Fitting a minibinder to a DUF4258 domain-containing protein

A surface that mixes aromatic rings with charged side chains asks two things of a binder: it must cover the rings closely enough to displace water, yet leave the charges solvated or paired. That was the problem posed by this DUF4258 domain-containing protein from the Patescibacteria group, and the starting point was a helical minibinder of 79 residues. All structures and effects on binding described here came from a prediction model, not from laboratory measurement.

Target sequence: MAKFIQSANLFEVRSVLGKNIRTTKRYWEFIVKFKHAELENKLPEVLKTIQKAQFVYQDTEHKEIFLYYYKINKHWICAVCRHLSQDGFLVTAYLTAKSKRRGIKVWPKKK

Starting binder: DEEKRIKEAIEIYKDLVKEGNKEQANLVLYALAKIYEKQGGKEEEAEEVYKERRRRYGSSVSSAAPSSLASILDKYDNQ

Backbone model:
Amino acid sequence: MAKFIQSANLFEVRSVLGKNIRTTKRYWEFIVKFKHAELENKLPEVLKTIQKAQFVYQDTEHKEIFLYYYKINKHWICAVCRHLSQDGFLVTAYLTAKSKRRGIKVWPKKK
Amino acid sequence: DEEKRIKEAIEIYKDLVKEGNKEQANLVLYALAKIYEKQGGKEEEAEEVYKERRRRYGSSVSSAAPSSLASILDKYDNQ
Repeated sequence: MAKFIQSANLFEVRSVLGKNIRTTKRYWEFIVKFKHAELENKLPEVLKTIQKAQFVYQDTEHKEIFLYYYKINKHWICAVCRHLSQDGFLVTAYLTAKSKRRGIKVWPKKK
Repeated sequence: DEEKRIKEAIEIYKDLVKEGNKEQANLVLYALAKIYEKQGGKEEEAEEVYKERRRRYGSSVSSAAPSSLASILDKYDNQ
């Protein structure tokens, strides 16, 4: 159990698009402390957003960048992820209003 | 205070390097440079951070890559 510390600092979830998305405790601390303090203690919600996103958009300028959206109470969480060939990682996350979606919708799938 | 924030950013950077997280470490160096830029009289420190960022990550990032993670953070940090 004491030797398991390395894996305890890694978080990985499978997204609605089937991509394994990872982050670490240290990188999450950077996001909260330097970018989006409103997300302190909300990493579980950000991971849920990736896992169960209601909508996903692809960035038009950066085709490897995907925006995962999930509604919690009055706000949407957006988790911005970079997809790589084998996996992906969390780039940033924030709370946003419904009207702030950007890019080309890729989830849910079209008929 | 800003000196505490600088120390925290440096420690996060070091730990991300140990984790092998090059792209994330690059983003933290960018944030550190921005902290120095916002302080008056710290322009030399900011330039040294930008030089280190270019030396360590600029040449290892393919010029064929369509985007920079720093530009992605800037794009979405205004929320």

The binder's first two helices lay against the target's helical residues Arg26, Tyr27, Phe30 and Phe34. Its fourth helix reached strand residues, including Phe89 and Val91, and the loop bearing Asp59 and Glu61. Each variant was compared with the current lead, initially the starting design. Mutations always refer to the binder.

The first variant combined I12Q and Q79E. Ile12 had rested on the target's Phe30, and Gln79 on its Tyr94. Predicted binding was much weaker, and no reliable complex emerged. A polar amide is a poor substitute for a hydrocarbon against a phenyl ring, which may explain it, though the new charge at position 79 could also have contributed.

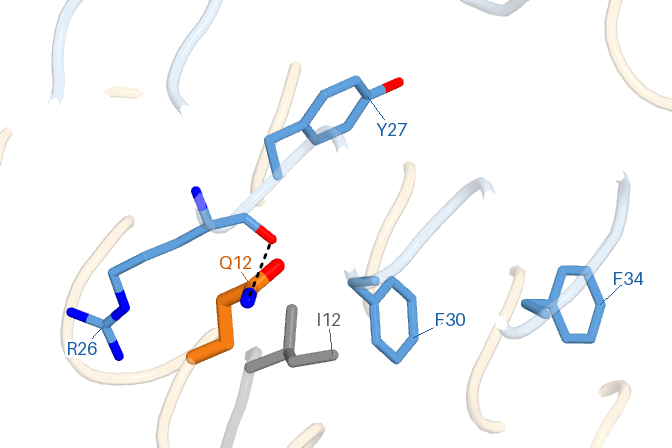
I12Q beside the target's Arg26, Tyr27, Phe30 and Phe34, with the old side chain gray, the new one orange and target residues blue. The close-ups each come from a single predicted structure, whose polar contacts are dashed; the text goes by what most predictions agree on, which may be fewer bonds.

P66L and S71K changed a loop proline with no persistent target contact and a serine that only grazed the target's His62. Predicted binding was essentially unchanged. Leu66 stayed clear of the target and Lys71 remained marginal, suggesting that both positions were peripheral.

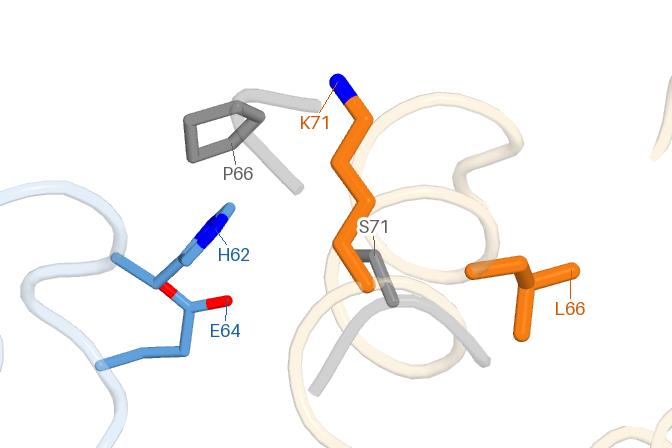
S71K and P66L with the target's His62 and Glu64.

Next came Q24K with A46L. Gln24 had lain against the target's Tyr27 and Phe89, whereas Ala46, in the third helix, was off the interface. The pair was computed to be strongly unfavorable, and the binder's placement became uncertain. The cost of confining a charge between aromatic rings is a plausible cause, although Leu46 might have disturbed the binder's own fold.

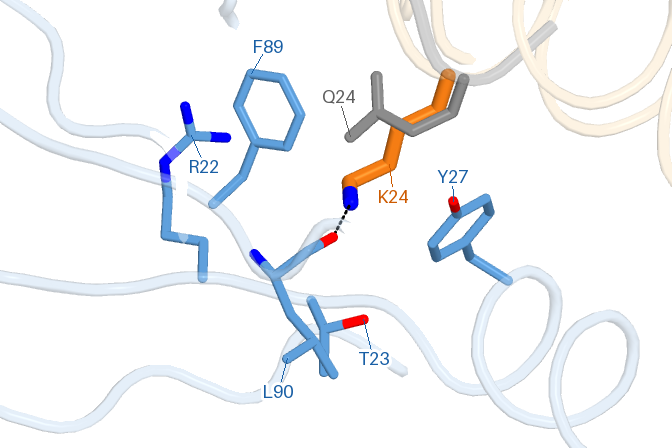
Q24K among the target's Arg22, Tyr27 and Phe89.

E23A and Q24R replaced that same glutamine and its neighbor Glu23, which formed a salt bridge with the target's Arg82 and touched its Phe89. Predicted binding was far weaker, again without a dependable pose. Removing an acid and adding a base near Arg82 probably worsened the electrostatics, but the two effects could not be separated.

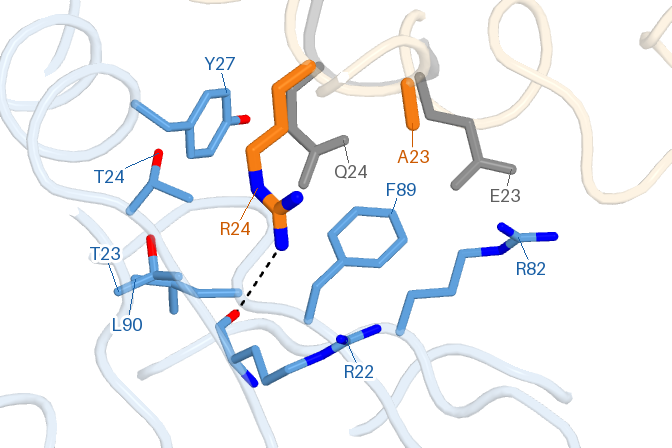
Q24R and E23A near the target's Tyr27, Arg82 and Phe89.

V28T and I35V altered second-helix residues that met the target's Phe30 and Phe34, respectively. This combination was computed to be unfavorable. Thr28 still touched Phe30, but with a hydroxyl in place of a methyl, and the shorter Val35 no longer reached Phe34. Both changes presumably thinned the nonpolar cover over the rings.

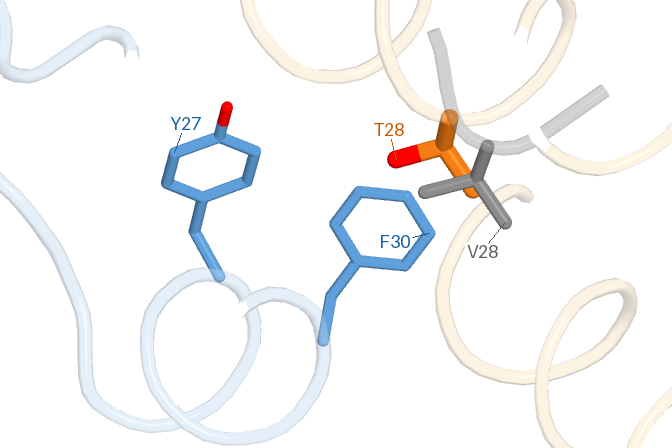
V28T against the target's Tyr27 and Phe30.

In the variant carrying N21D and A33G, the old asparagine had brushed the target's Arg22 and Thr24, and the alanine had no lasting partner. The computed effect was neutral. Asp21 settled against Thr24, while the binder's Glu19 lost its hydrogen bond to that threonine. Contacts along this edge seemed exchangeable.

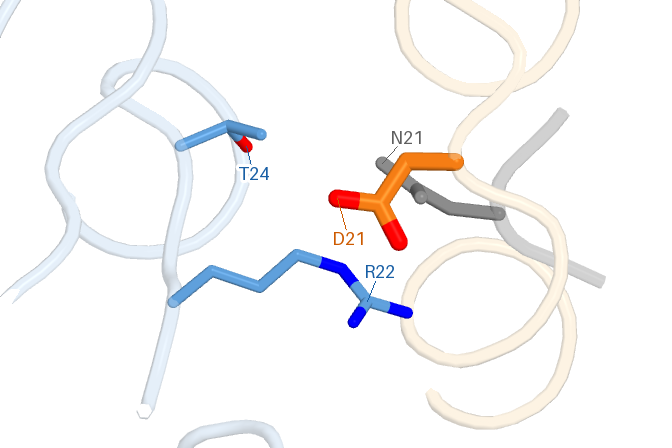
N21D beside the target's Arg22 and Thr24.

D15S removed the carboxylate paired with the target's Arg26, and Q24N shortened the glutamine lying on its Tyr27 and Phe89. Together they gave weaker predicted binding. Ser15 formed a hydrogen bond to Arg26 in place of the salt bridge, and Asn24 kept Tyr27 but fell short of Phe89. The binder's Glu19 and Tyr76 also lost contacts, so the cost may have been spread across the site.

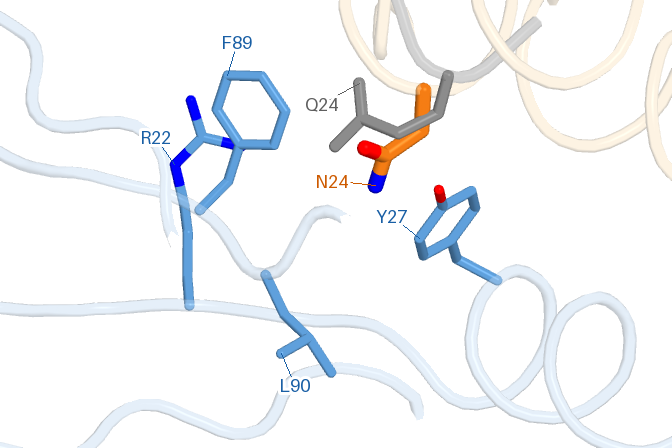
Q24N with the target's Arg22, Tyr27 and Phe89.

D15E lengthened the acid facing the target's Arg26, alongside S67K at a loop position with no regular partner. Predicted binding weakened. Glu15 touched Arg26 without forming the salt bridge, and Lys67 found no contact. Keeping a charge evidently did not preserve its pairing, although this need not have caused the decline.

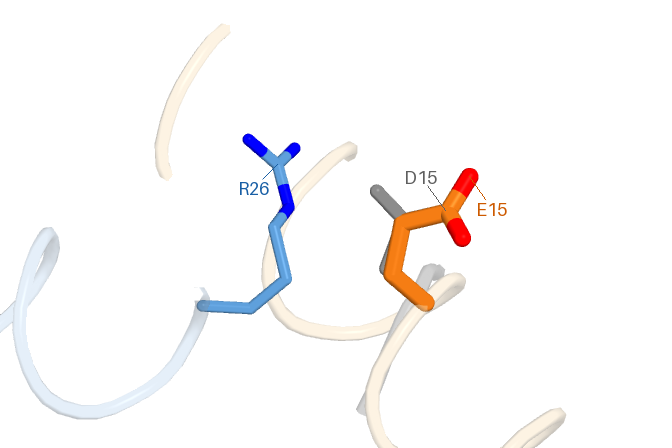
D15E next to the target's Arg26.

E11A and E19L took away two acids: Glu11 had skimmed the target's Arg26, and Glu19 had hydrogen-bonded to its Thr24. There was no appreciable change in predicted binding. Leu19 made no stable contact, while the binder's Gln24 and Ser71 gained hydrogen bonds to the target's Thr23 and His62. The bond to Thr24 again appeared dispensable.

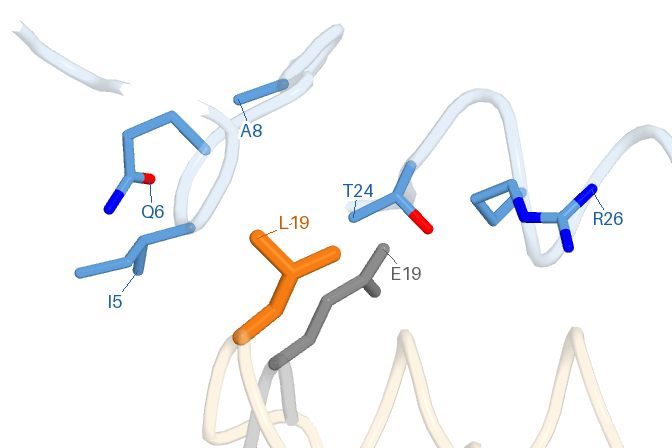
E19L near the target's Thr24 and Arg26.

D15S was then paired with A31E, changing the partner of the target's Arg26 and an alanine resting on its Phe30. Predicted binding held about level. Ser15 again hydrogen-bonded to Arg26, and Glu31 maintained the Phe30 contact while forming a salt bridge with the target's Lys35. Either the serine cost little or the new pairing offset it.

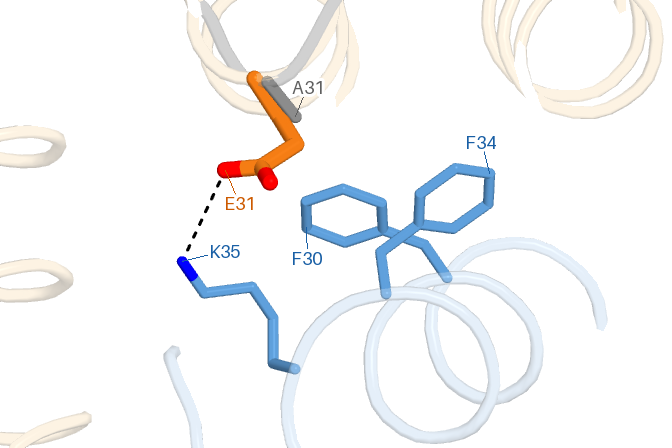
A31E with the target's Phe30, Phe34 and Lys35.

E19R and N21R placed arginines where the binder had met the target's Thr24 and, loosely, its Arg22. The result was computed to be highly unfavorable. Arg19 had no steady partner, and Arg21 sat close to Arg22. Since the Thr24 bond had been lost harmlessly before, repulsion from this basic edge was the likelier explanation.

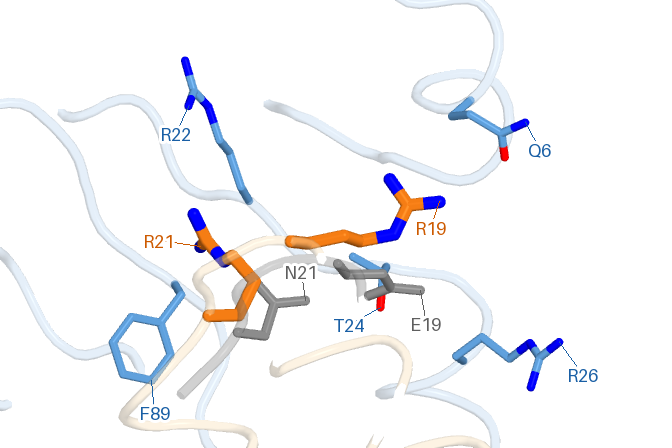
N21R and E19R facing the target's Arg22, Thr24 and Arg26.

E19D shortened the partner of the target's Thr24, while V28L enlarged the valine on its Phe30. Predicted binding became much weaker. Asp19 lost touch with the target, Leu28 remained on Phe30, and the binder's Leu27 slipped off the target's Tyr27. Leucine may have fitted poorly where valine sat, but the contacts did not account for so large a decline.

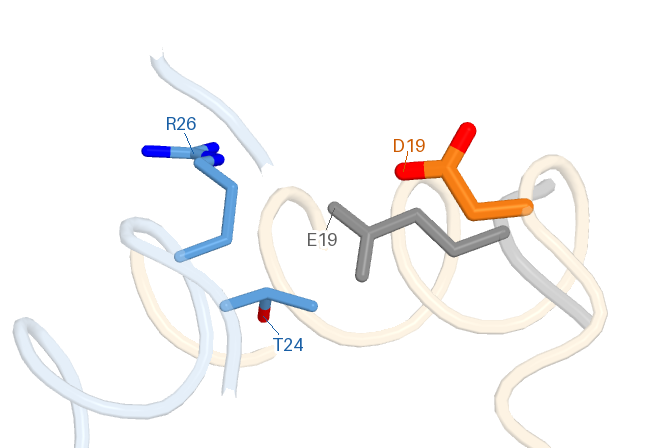
E19D beside the target's Thr24 and Arg26.

L16W and E19A replaced the leucine on the target's Tyr27 and the glutamate on its Thr24. Predicted binding was far weaker, and no trustworthy arrangement of the chains was found. Position 19 had already accepted a nonpolar residue, so crowding by the bulky indole was the more natural suspect, though it was never tested alone.

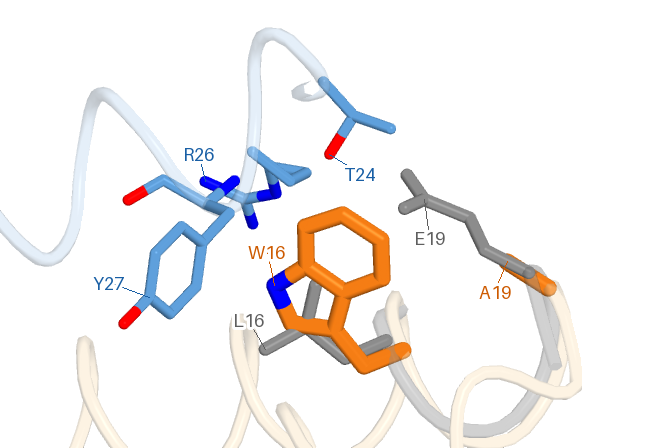
L16W and E19A laid onto the earlier design's pose, with the target's Thr24, Arg26 and Tyr27.

Another variant joined D15S, opposite the target's Arg26, to Q24Y, at the site on its Tyr27 and Phe89. The combination was computed to be about neutral. Tyr24 retained both rings and hydrogen-bonded to the target's Thr23 and the backbone of its Arg22 and Leu90. However, the binder's Leu16 lost Tyr27 and its Glu19 lost Thr24, so the gains may simply have displaced other contacts. With D15S now in two neutral variants, Q24N looked the likelier source of the earlier weakening.

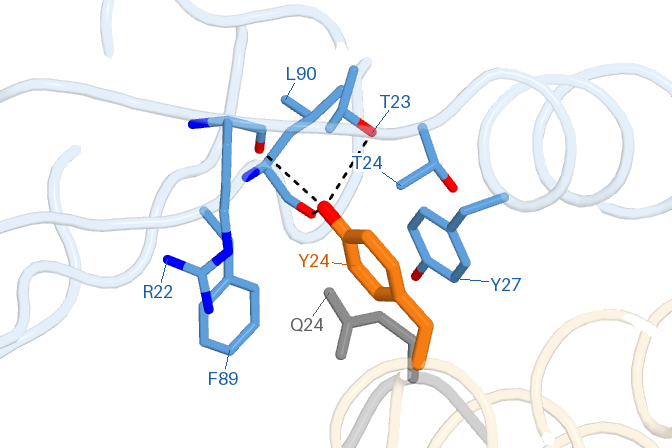
Q24Y among the target's Arg22, Thr23, Tyr27, Phe89 and Leu90.

A9L and A31T enlarged two alanines, which had touched the target's Phe34 and Phe30, respectively. Predicted binding was stronger, and this variant became the current lead. Leu9 spanned both phenylalanines, while Thr31 lay on Phe30 and reached the target's Lys35. The added bulk probably filled space that the methyl groups had left open, although neither mutation could be credited individually.

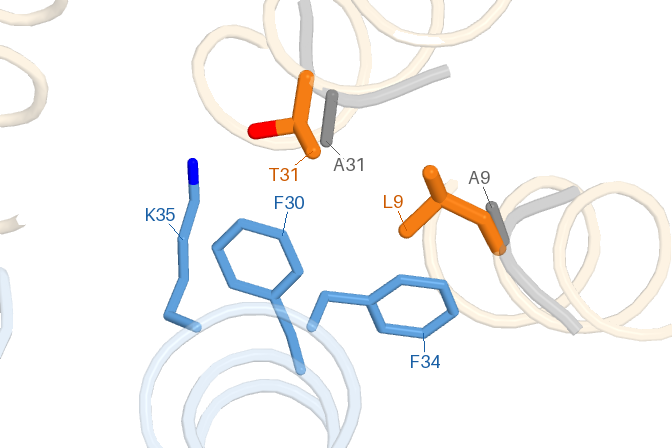
A31T and A9L against the target's Phe30, Phe34 and Lys35.

On that background, I72V and L73M changed the fourth helix, where Ile72 had met the target's His62 and Ile65, and Leu73 its Lys35. The pair was computed to be favorable and was carried forward into a new current lead. Val72 kept both partners, and Met73 extended beyond Lys35 to the target's Phe30 and Val91. Its flexible, unbranched chain plausibly suited the space between target helix and strand, though the smaller valine may also have helped.

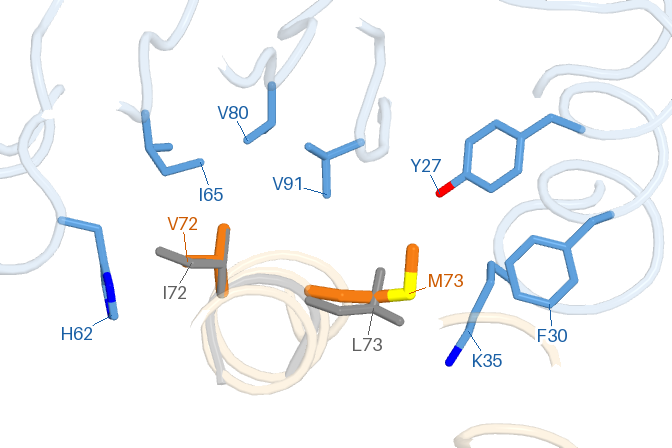
L73M and I72V with the target's Phe30, Lys35, His62, Ile65 and Val91.

R5W and L27R followed. In the current lead, Arg5 lay on the target's Phe34 and hydrogen-bonded to the backbone of its Lys33, while Leu27 lightly touched its Tyr27, Phe30 and Val91. Predicted binding was much weaker. Trp5 rested on Lys33 and Phe34 without the hydrogen bond, Arg27 pressed against Phe30, and the binder's Asp77 lost the target's His36. Placing a charge in nonpolar surroundings was probably costly, and the lost hydrogen bonds may have added to it.

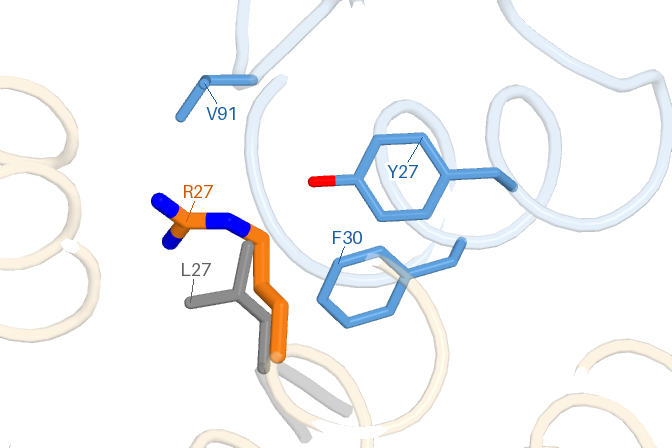
L27R beside the target's Tyr27, Phe30 and Val91.

The best design overall therefore carried A9L, A31T, I72V and L73M. Its predicted binding was much stronger than that of the start, and its interface was modelled with confidence.

Final binder: DEEKRIKELIEIYKDLVKEGNKEQANLVLYTLAKIYEKQGGKEEEAEEVYKERRRRYGSSVSSAAPSSLASVMDKYDNQ

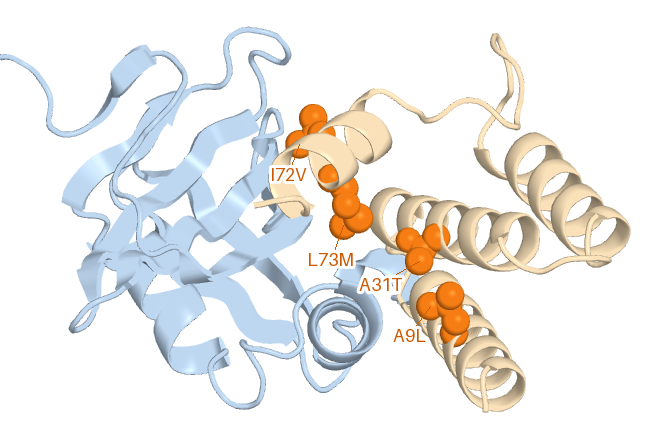
The final complex, with the target pale blue, the binder pale orange and side chains that differ from the start as orange spheres.

Above all, the predictions favored well-fitted, largely nonpolar cover for the target's Phe30 and Phe34, supplied by the binder's Leu9, Ile12, Val28, Thr31 and Met73. The binder's Leu16 covered the target's Tyr27, and its Leu69 and Val72 extended the packing across the strands. Binder position 24 suited a neutral side chain long enough to span Tyr27 and Phe89, such as glutamine or tyrosine.

Around that core, the favored design paired the binder's Glu8, Asp15, Glu23 and Asp77 with the target's Lys33, Arg26, Arg82 and Lys35, respectively. The binder's Lys75 and Tyr76 answered the acidic loop around the target's Asp59, and its Arg5 bonded to the target backbone. Several of these contacts were never varied, and serine was tolerated at position 15.

With the caution that mutations always came in pairs, the predictions argued against positive charge at binder positions 21, 24 and 27, polar replacements at 12 and 28, and extra bulk at 16 and 28. They favored modest reshaping that reached more of the target's nonpolar surface while leaving neighboring contacts largely in place.